Scientist: Which surface does the binder cover on our target, the molybdenum cofactor biosynthesis protein MoaE from Actinomycetes?

The target sequence is MIRTALTERPLDVAAHVAELDDPRSGAVATFVGRVRDHDPGVTGEVVGLDYSAHPDAADVLRTIAEQHATRDDVLGLVVSHRVGTLAVGDVAIVAAVSTAHRAEAFTVCRELVEHVKAELPVWKRELLADGSHVWVGSA

The starting design, an 88-residue minibinder, is SIEKKIELWTEAAKKVVEELQEKGEENLSAEEILEKFDKKAIKVQKEQGDSEEEIEENMEYMEFIFVYVMKQEGFNPEVVEAIKKLLQ

Folding the sequences together gives this model.
């Protein structure tokens, strides 16, 4: 089972986990990425983000997810990335991976998230407290 | 429409990559490659009738599209990473 989404709607972490309901699943690993009020590459207080996506982004996310979902022991995989305007504390990405045993769940979930951050054509612009903005260039 | 603009900007990026590959210029500095793209990006936006404000607002997004296109076309990864650092 594979589900991917790019959406402007708030992400529901518990719903992502609930979708991975295969009775063979002994483990579900989840990653939650949130908007922070601090970025090491930026001077000043971050108050929000705008996420922009290339029209290819939904297809790229699906392709990345399929590559990881075909790995041994993966029973299910769900990943969503939010786009549009987010406030500090909002969830930007949820990834959840189900496997029979915990080691594979953690390994696949981590590698999936790193792959998404490296290759997904989604870009962020950080909004600063002084009203200025800075492009960061990666999801 | 924004979708049509993104398609034109993607096409502009592909042309720059193709020209660099045809001329054997993939080993130019990251600054030189980005400058070639920026000139093309300004020209494309002016031909569409975009204002100077719109051109400035869109330039960073077009540069991110350029990085994405370079990766898809198999451009030298070290150069791609150097350009990504310039855009920080």
């Amino acid at each position: 089972m594979i589900r991917t989404a790019l959406t402007e709607r708030p992400l529901d972490v518990a719903a992502h986990v609930a979708e991975l309901d295969d009775p063979r699943s002994g483990a579900v690993a989840t990653f939650v990425g949130r908007v922070r009020d601090h970025d090491p590459g930026v001077t000043g207080e971050v108050v929000g983000l705008d996420y922009s996506a290339h029209p290819d982004a939904a297809d790229v996310l699906r392709t990345i997810a399929e590559q990881h979902a075909t790995r041994d022991d993966v029973l299910g995989l769900v990943v969503s990335h939010r786009v549009g305007t987010l406030a500090v504390g909002d969830v930007a990405i949820v990834a959840a991976v189900s496997t029979a045993h915990r080691a594979e769940a953690f390994t696949v979930c981590r590698e999936l998230v790193e792959h998404v951050k490296a290759e997904l054509p989604v870009w962020k612009r950080e909004l600063l407290a002084d009203g200025s903005h800075v492009w960061v260039g990666s999801a | 429409s924004i979708e049509k603009k993104i398609e034109l900007w993607t096409e502009a990026a592909k042309k720059v990559v193709e020209e660099l590959q045809e001329k054997g210029e993939e080993n130019l500095s990251a600054e030189e490659i980005l400058e070639k793209f920026d000139k093309k990006a300004i020209k494309v936006q002016k031909e569409q009738g975009d204002s100077e404000e719109e051109i400035e607002e869109n330039m960073e997004y077009m540069e991110f599209i350029f990085v994405y296109v370079m990766k898809q076309e198999g451009f030298n990864p070290e150069v791609v990473e150097a350009i990504k650092k310039l855009l920080q």

Colleague: It covers a patch of strands bearing Trp123 and Trp135, along with nearby loop and helix residues such as His54, Asp56 and Pro121. The binder meets it with helices 1 and 3. Every structure and binding effect here, however plausible, is computed rather than measured.

Scientist: Call the best design so far the template. Do the binder edits F64L and Y68F hurt or help binding?

Colleague: They hurt, by prediction, so the template stays. Its Phe64 lies against the target's Trp123, Trp135 and Gly137, while Tyr68 contacts His54 and Pro121 and hydrogen-bonds to Asp56. The edits remove a ring and a hydroxyl from helix 3, but the variant has no reliable placement to show which matters.

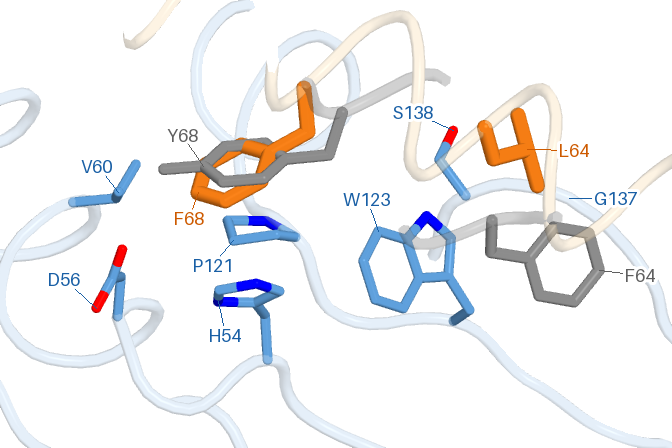
F64L and Y68F near target His54, Asp56 and Trp123, with old side chains gray, new ones orange and target residues blue. In every panel, a dashed line is a polar contact in that particular model; the text goes by what most predictions agree on, which may be fewer bonds.

Scientist: Quick check on Y61Q with I65Y: gain, loss or wash?

Colleague: A large predicted loss. The template's Tyr61 and Ile65 both touch the target's Trp123, and Tyr61 also meets Ser52. The variant's position is uncertain, but a polar glutamine and a bulky tyrosine may cover that tryptophan poorly.

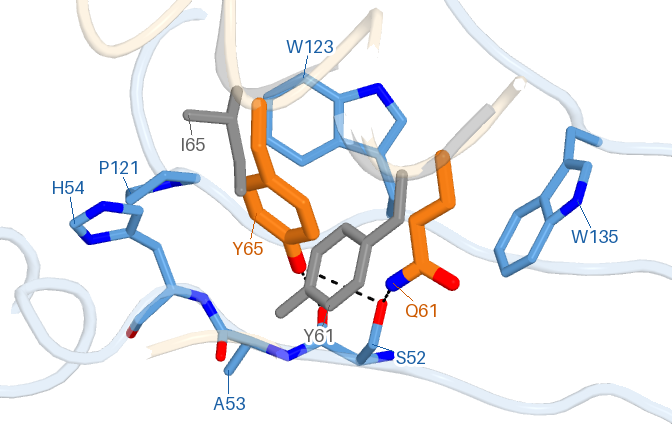
Y61Q and I65Y near target Ser52 and Trp123.

Scientist: Any binding penalty from I65V with K71Q?

Colleague: None predicted, and no bonus either, so neither is kept. Valine still reaches the target's Trp123. Gln71 loses lysine's hydrogen bond to the target's Ala118 backbone, while binder Tyr61 gains one to Ser52, which may compensate.

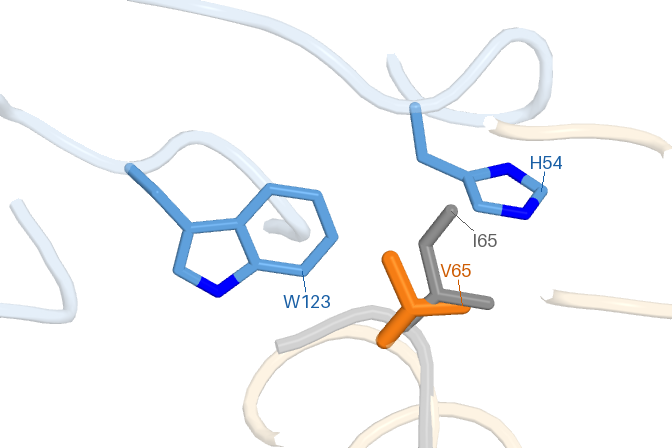
I65V near target His54 and Trp123.

Scientist: Are Y68E and L87M harmful or helpful to the complex?

Colleague: Very harmful, the prediction says, with no dependable binding position. Binder Leu87, on helix 4, has no lasting target contact, so I suspect position 68. Glutamate removes the ring and would put a negative charge beside the target's Asp56.

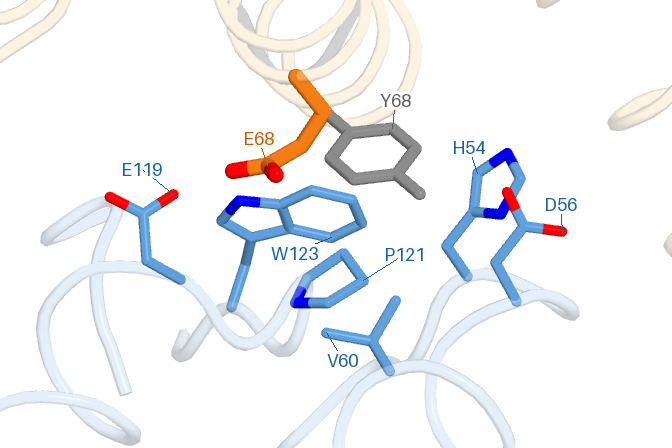
Y68E, laid onto the earlier design's pose, near target His54, Asp56 and Pro121.

Scientist: Does the variant with Y68M and K71M outperform the template?

Colleague: No, it is predicted to fall far short, and its placement is unclear. Methionine side chains cannot replace the hydrogen bonds to the target's Asp56 and Ala118. Since the binder tolerates losing Lys71 in an earlier step, the missing ring at 68 is the likelier cause.

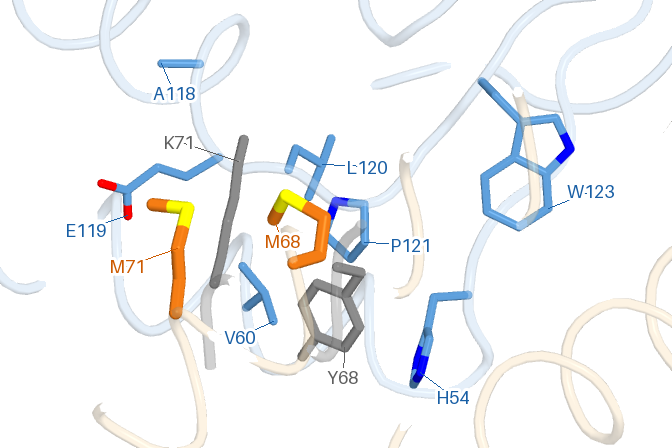
Y68M and K71M near target His54, Ala118 and Pro121.

Scientist: How do I2M and Y61W compare with the template?

Colleague: They probably outperform it, and both carry forward. Binder Trp61 keeps tyrosine's contacts with the target's Ser52 and Trp123 and adds Trp135. Position 2, on helix 1, makes no consistent contact either way, so the broader ring is the plausible explanation, though it isn't tested alone.

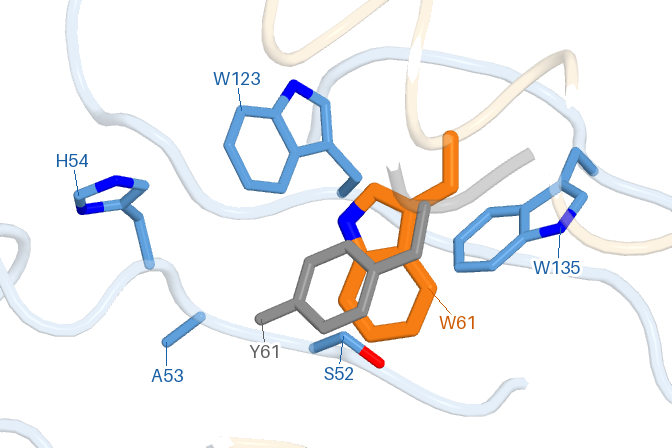
Y61W near target Ser52, Trp123 and Trp135.

Scientist: Do E7D and Y68E hurt or help?

Colleague: They hurt badly in the prediction, leaving no trustworthy pose. Binder Glu7, on helix 1, only grazes the target's Pro55. Y68E now appears in two large losses with different partners, which suggests an acid is unwelcome near the target's Asp56.

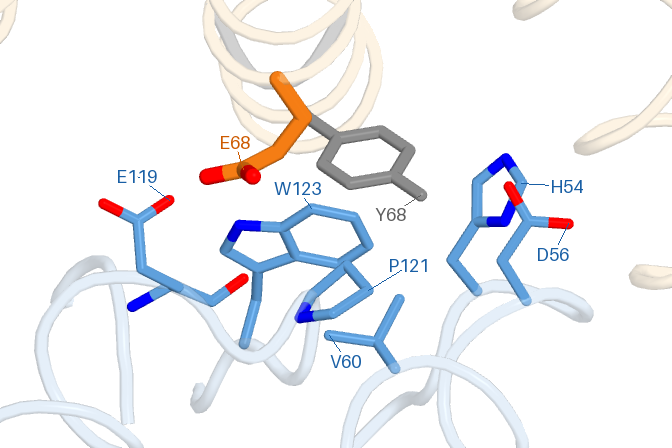
Y68E, laid onto the earlier design's pose, near target His54, Asp56 and Pro121.

Scientist: E60L with F64N: gain, loss or wash?

Colleague: A predicted loss. Binder Leu60, on helix 3, touches the target's Trp135 just as glutamate does. Asn64 keeps Trp123 and Gly137 but loses Trp135, and a small polar amide is probably a poor cover for this aromatic surface.

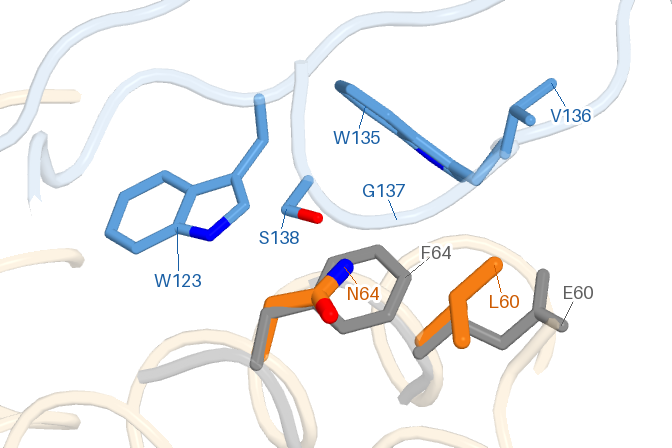
E60L and F64N near target Trp123, Trp135 and Gly137.

Scientist: Is there a penalty for E60L with W61L?

Colleague: No, a predicted bonus, and both join the template. Leu60 offers the target's Trp135 a nonpolar neighbor, while Leu61 gives up Ser52 but holds both tryptophans. Elsewhere, binder Glu57 gains a hydrogen bond to target His133 and Glu7 settles against Pro55, while binder Ile6 leaves Pro55 and Phe64 leaves Trp135. Neither edit earns sole credit, but the result points to F64N as the previous step's problem.

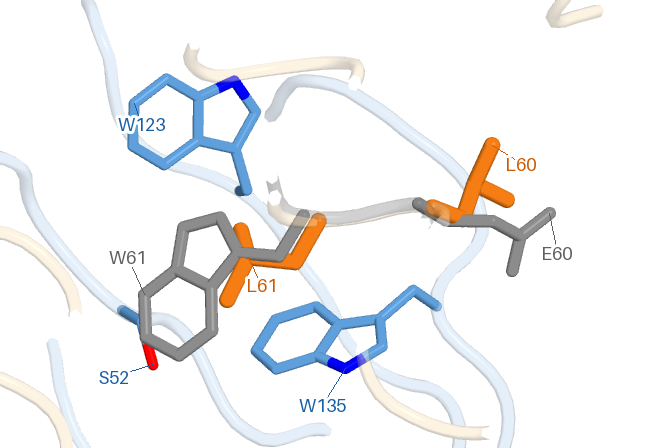
E60L and W61L near target Ser52, Trp123 and Trp135.

Scientist: Are F64I and Y68H harmful or helpful?

Colleague: Strongly harmful, as modelled, and the variant can't be placed with confidence. The template's Phe64 now rests on the target's Trp123, Val136 and Gly137. Isoleucine branches near the backbone and may not reach as far, and histidine is smaller and more polar than Tyr68. Either could be responsible.

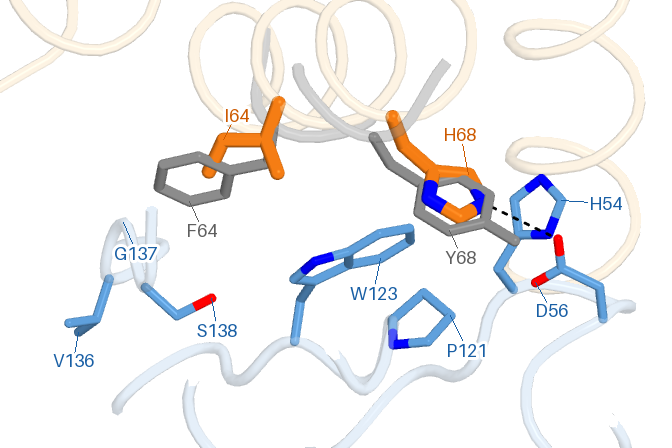
F64I and Y68H near target His54, Asp56, Trp123 and Val136.

Scientist: Is it fair to say that L60F with Y68W outperforms the template?

Colleague: No, it is expected to underperform. Binder Phe60 stays on the target's Trp135, and Phe64 regains it. Trp68 keeps His54 and Pro121, adds Trp123 and hydrogen-bonds to the Glu119 backbone, but loses Asp56. The larger rings may fit less comfortably, though the contacts don't settle it.

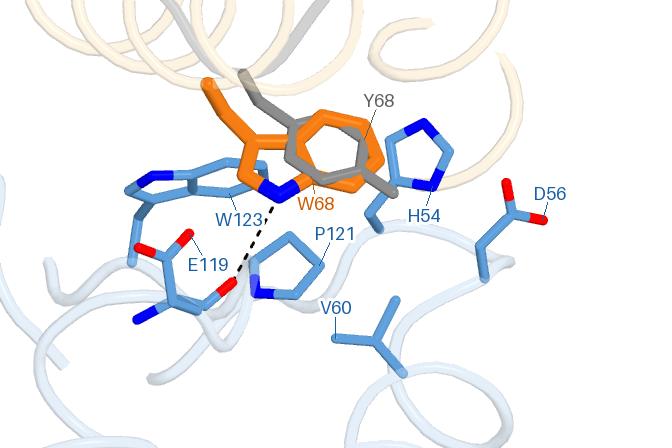
Y68W near target His54, Asp56, Glu119, Pro121 and Trp123.

Scientist: Evaluate Q48E with F64M against the template.

Colleague: The pair probably does better, and both edits are kept. Binder position 48, on helix 2, has no regular target contact. Met64 retains the target's Trp123 and Val136 and drops Gly137, while binder Ile6 gains Trp123 and Leu60 gains Val136. Flexible methionine may let its neighbors settle closer, although a contribution from the new charge can't be excluded.

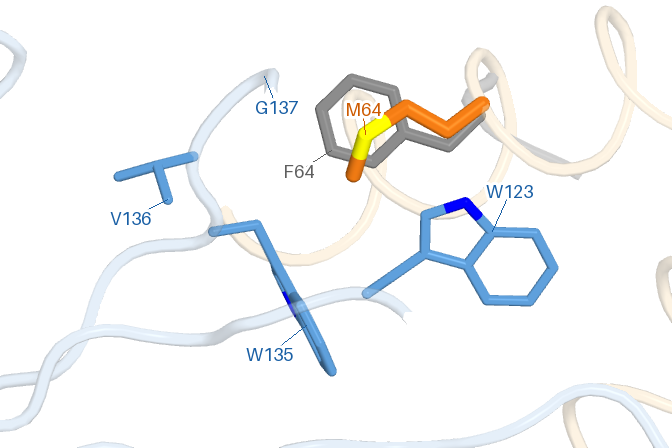
F64M near target Trp123, Val136 and Gly137.

Scientist: Do M2L and E7D hurt or help?

Colleague: They are predicted to hurt. In this template Met2 reaches the target's Trp135, and leucine does too. But the shorter Asp7 only brushes target Pro55, where glutamate rests against it, and binder Ile6 loses Trp123. Helix 1 seems to sit less snugly.

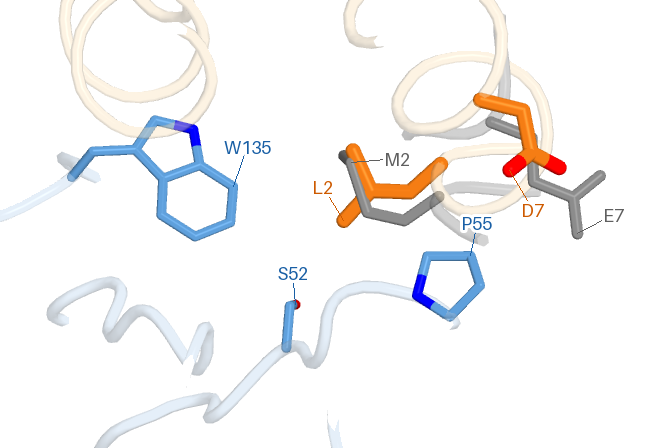
M2L and E7D near target Pro55 and Trp135.

Scientist: And E57V with Y68A: gain, loss or wash?

Colleague: A heavy computed loss, with no credible pose. The template's Glu57, on helix 3, forms a salt bridge with the target's Arg125 and a hydrogen bond to His133, and valine can make neither. Alanine also removes the ring that contacts the target's His54, Asp56, Val60 and Pro121.

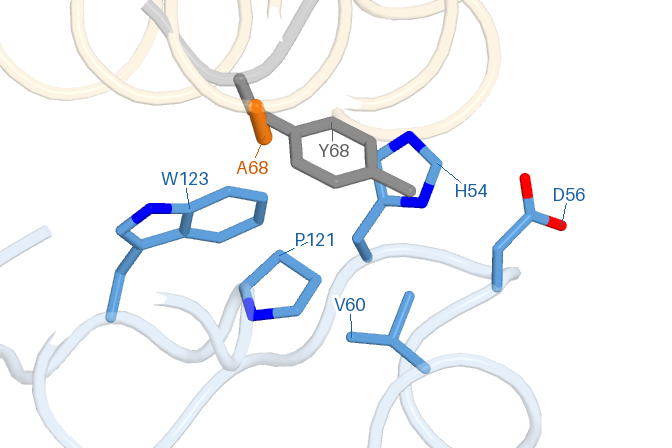
Y68A near target His54, Asp56, Val60 and Pro121.

Scientist: Any penalty from W9H with Y68F?

Colleague: Neither penalty nor bonus is predicted, so the template stands. Binder position 9 stays clear of the target. Phe68 loses Asp56 but keeps the target's His54, Val60 and Pro121, while binder Met64 slips off Val136. I infer that the ring matters more than its hydroxyl here, which casts suspicion on F64L in the first step, albeit on a different template.

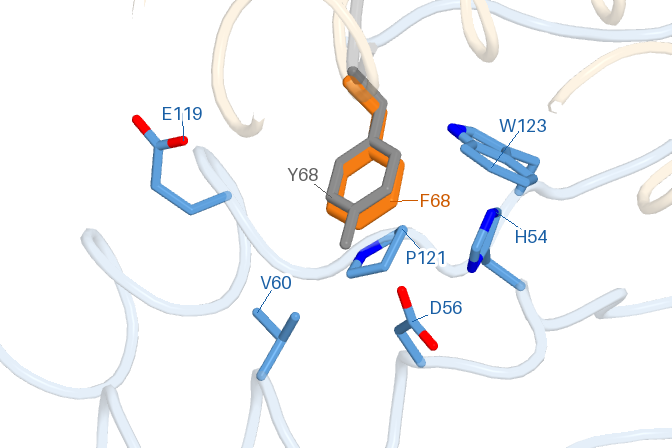
Y68F near target His54, Asp56, Val60 and Pro121.

Scientist: Is E7M with E57L harmful or helpful?

Colleague: Harmful, by prediction. Binder Met7 hardly meets the target's Pro55. Leu57 gives up the salt bridge to Arg125 and the hydrogen bond to His133, merely skimming His133 and Trp135. That polar corner probably suits an acid better, though both edits weaken contacts.

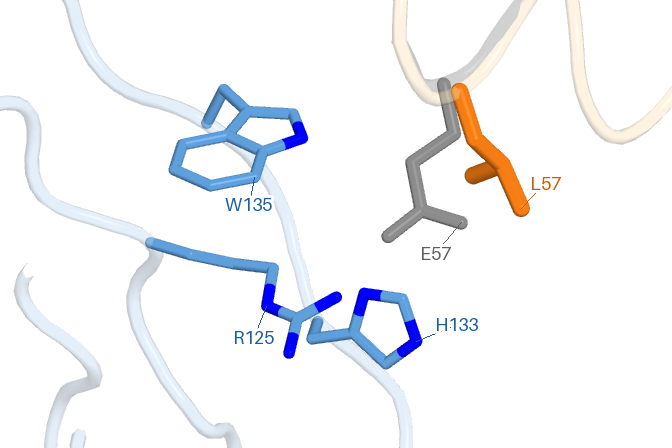
E57L near target Arg125, His133 and Trp135.

Scientist: Does F37Y with E52D outperform the template?

Colleague: No, it is predicted to be on par, and isn't kept. Both are conservative edits, on binder helices 2 and 3, and neither position holds a contact with the target before or after.

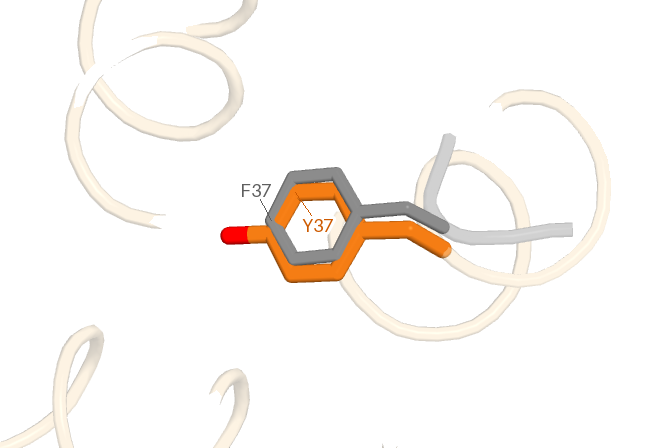
F37Y, with no target residue close enough to be drawn.

Scientist: How does L61I with M64Y measure up?

Colleague: It probably underperforms the template. Binder Ile61 still touches both target tryptophans, and Tyr64 keeps Trp123 but trades Val136 for Gly137. Binder Ile6 loses Trp123 and Leu60 loses Val136, the very contacts that arrive with Met64. A rigid ring may hold those neighbors away, though isoleucine could share the blame.

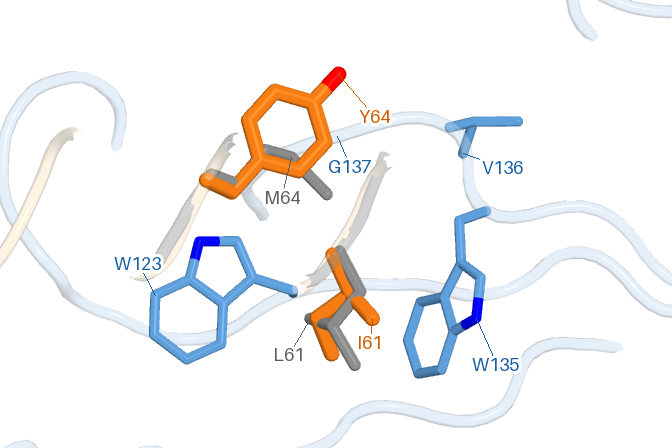
L61I and M64Y near target Trp123, Trp135, Val136 and Gly137.

Scientist: Which design is best overall?

Colleague: The template from the Q48E and F64M step, which also carries I2M, E60L and leucine in place of Tyr61. It is predicted to bind far better than the start, with a confidently modelled interface.

Its sequence is SMEKKIELWTEAAKKVVEELQEKGEENLSAEEILEKFDKKAIKVQKEEGDSEEEIEENMLLMEMIFVYVMKQEGFNPEVVEAIKKLLQ

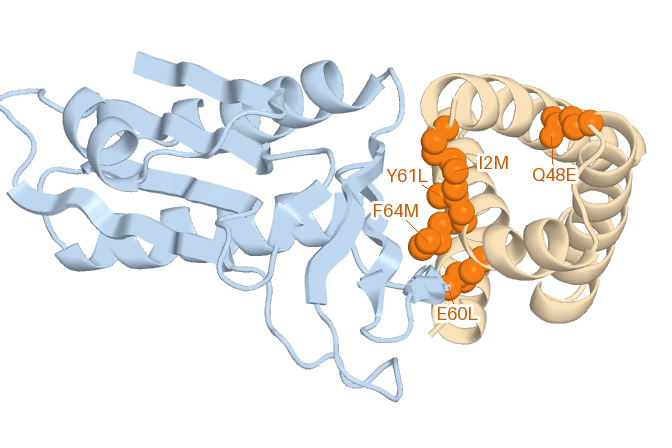
The final complex, with the target pale blue, the binder pale orange and side chains that differ from the start as orange spheres.

Scientist: So what does this target want from a binder?

Colleague: The predictions favor a nonpolar cover over the target's Trp123, Trp135 and Val136: leucines at binder positions 60 and 61 and flexible methionine at 64, backed by Met2, Ile6 and isoleucine or valine at 65. At binder position 68 they favor a tyrosine or phenylalanine ring against the target's His54, Val60 and Pro121.

Around the edges, they favor binder Glu57 facing Arg125 and His133, and Glu7 reaching Pro55. Binder Thr10, Asn58 and Lys71 hydrogen-bond to the target's His54, Trp135 and Ala118, though the first two are untested and the lysine looks replaceable.

They argue against small polar amides at 61 or 64, nonpolar residues at 57, and above all giving up the six-membered ring at 68, as with glutamate beside the target's Asp56. Since the edits come in pairs, each preference remains an inference.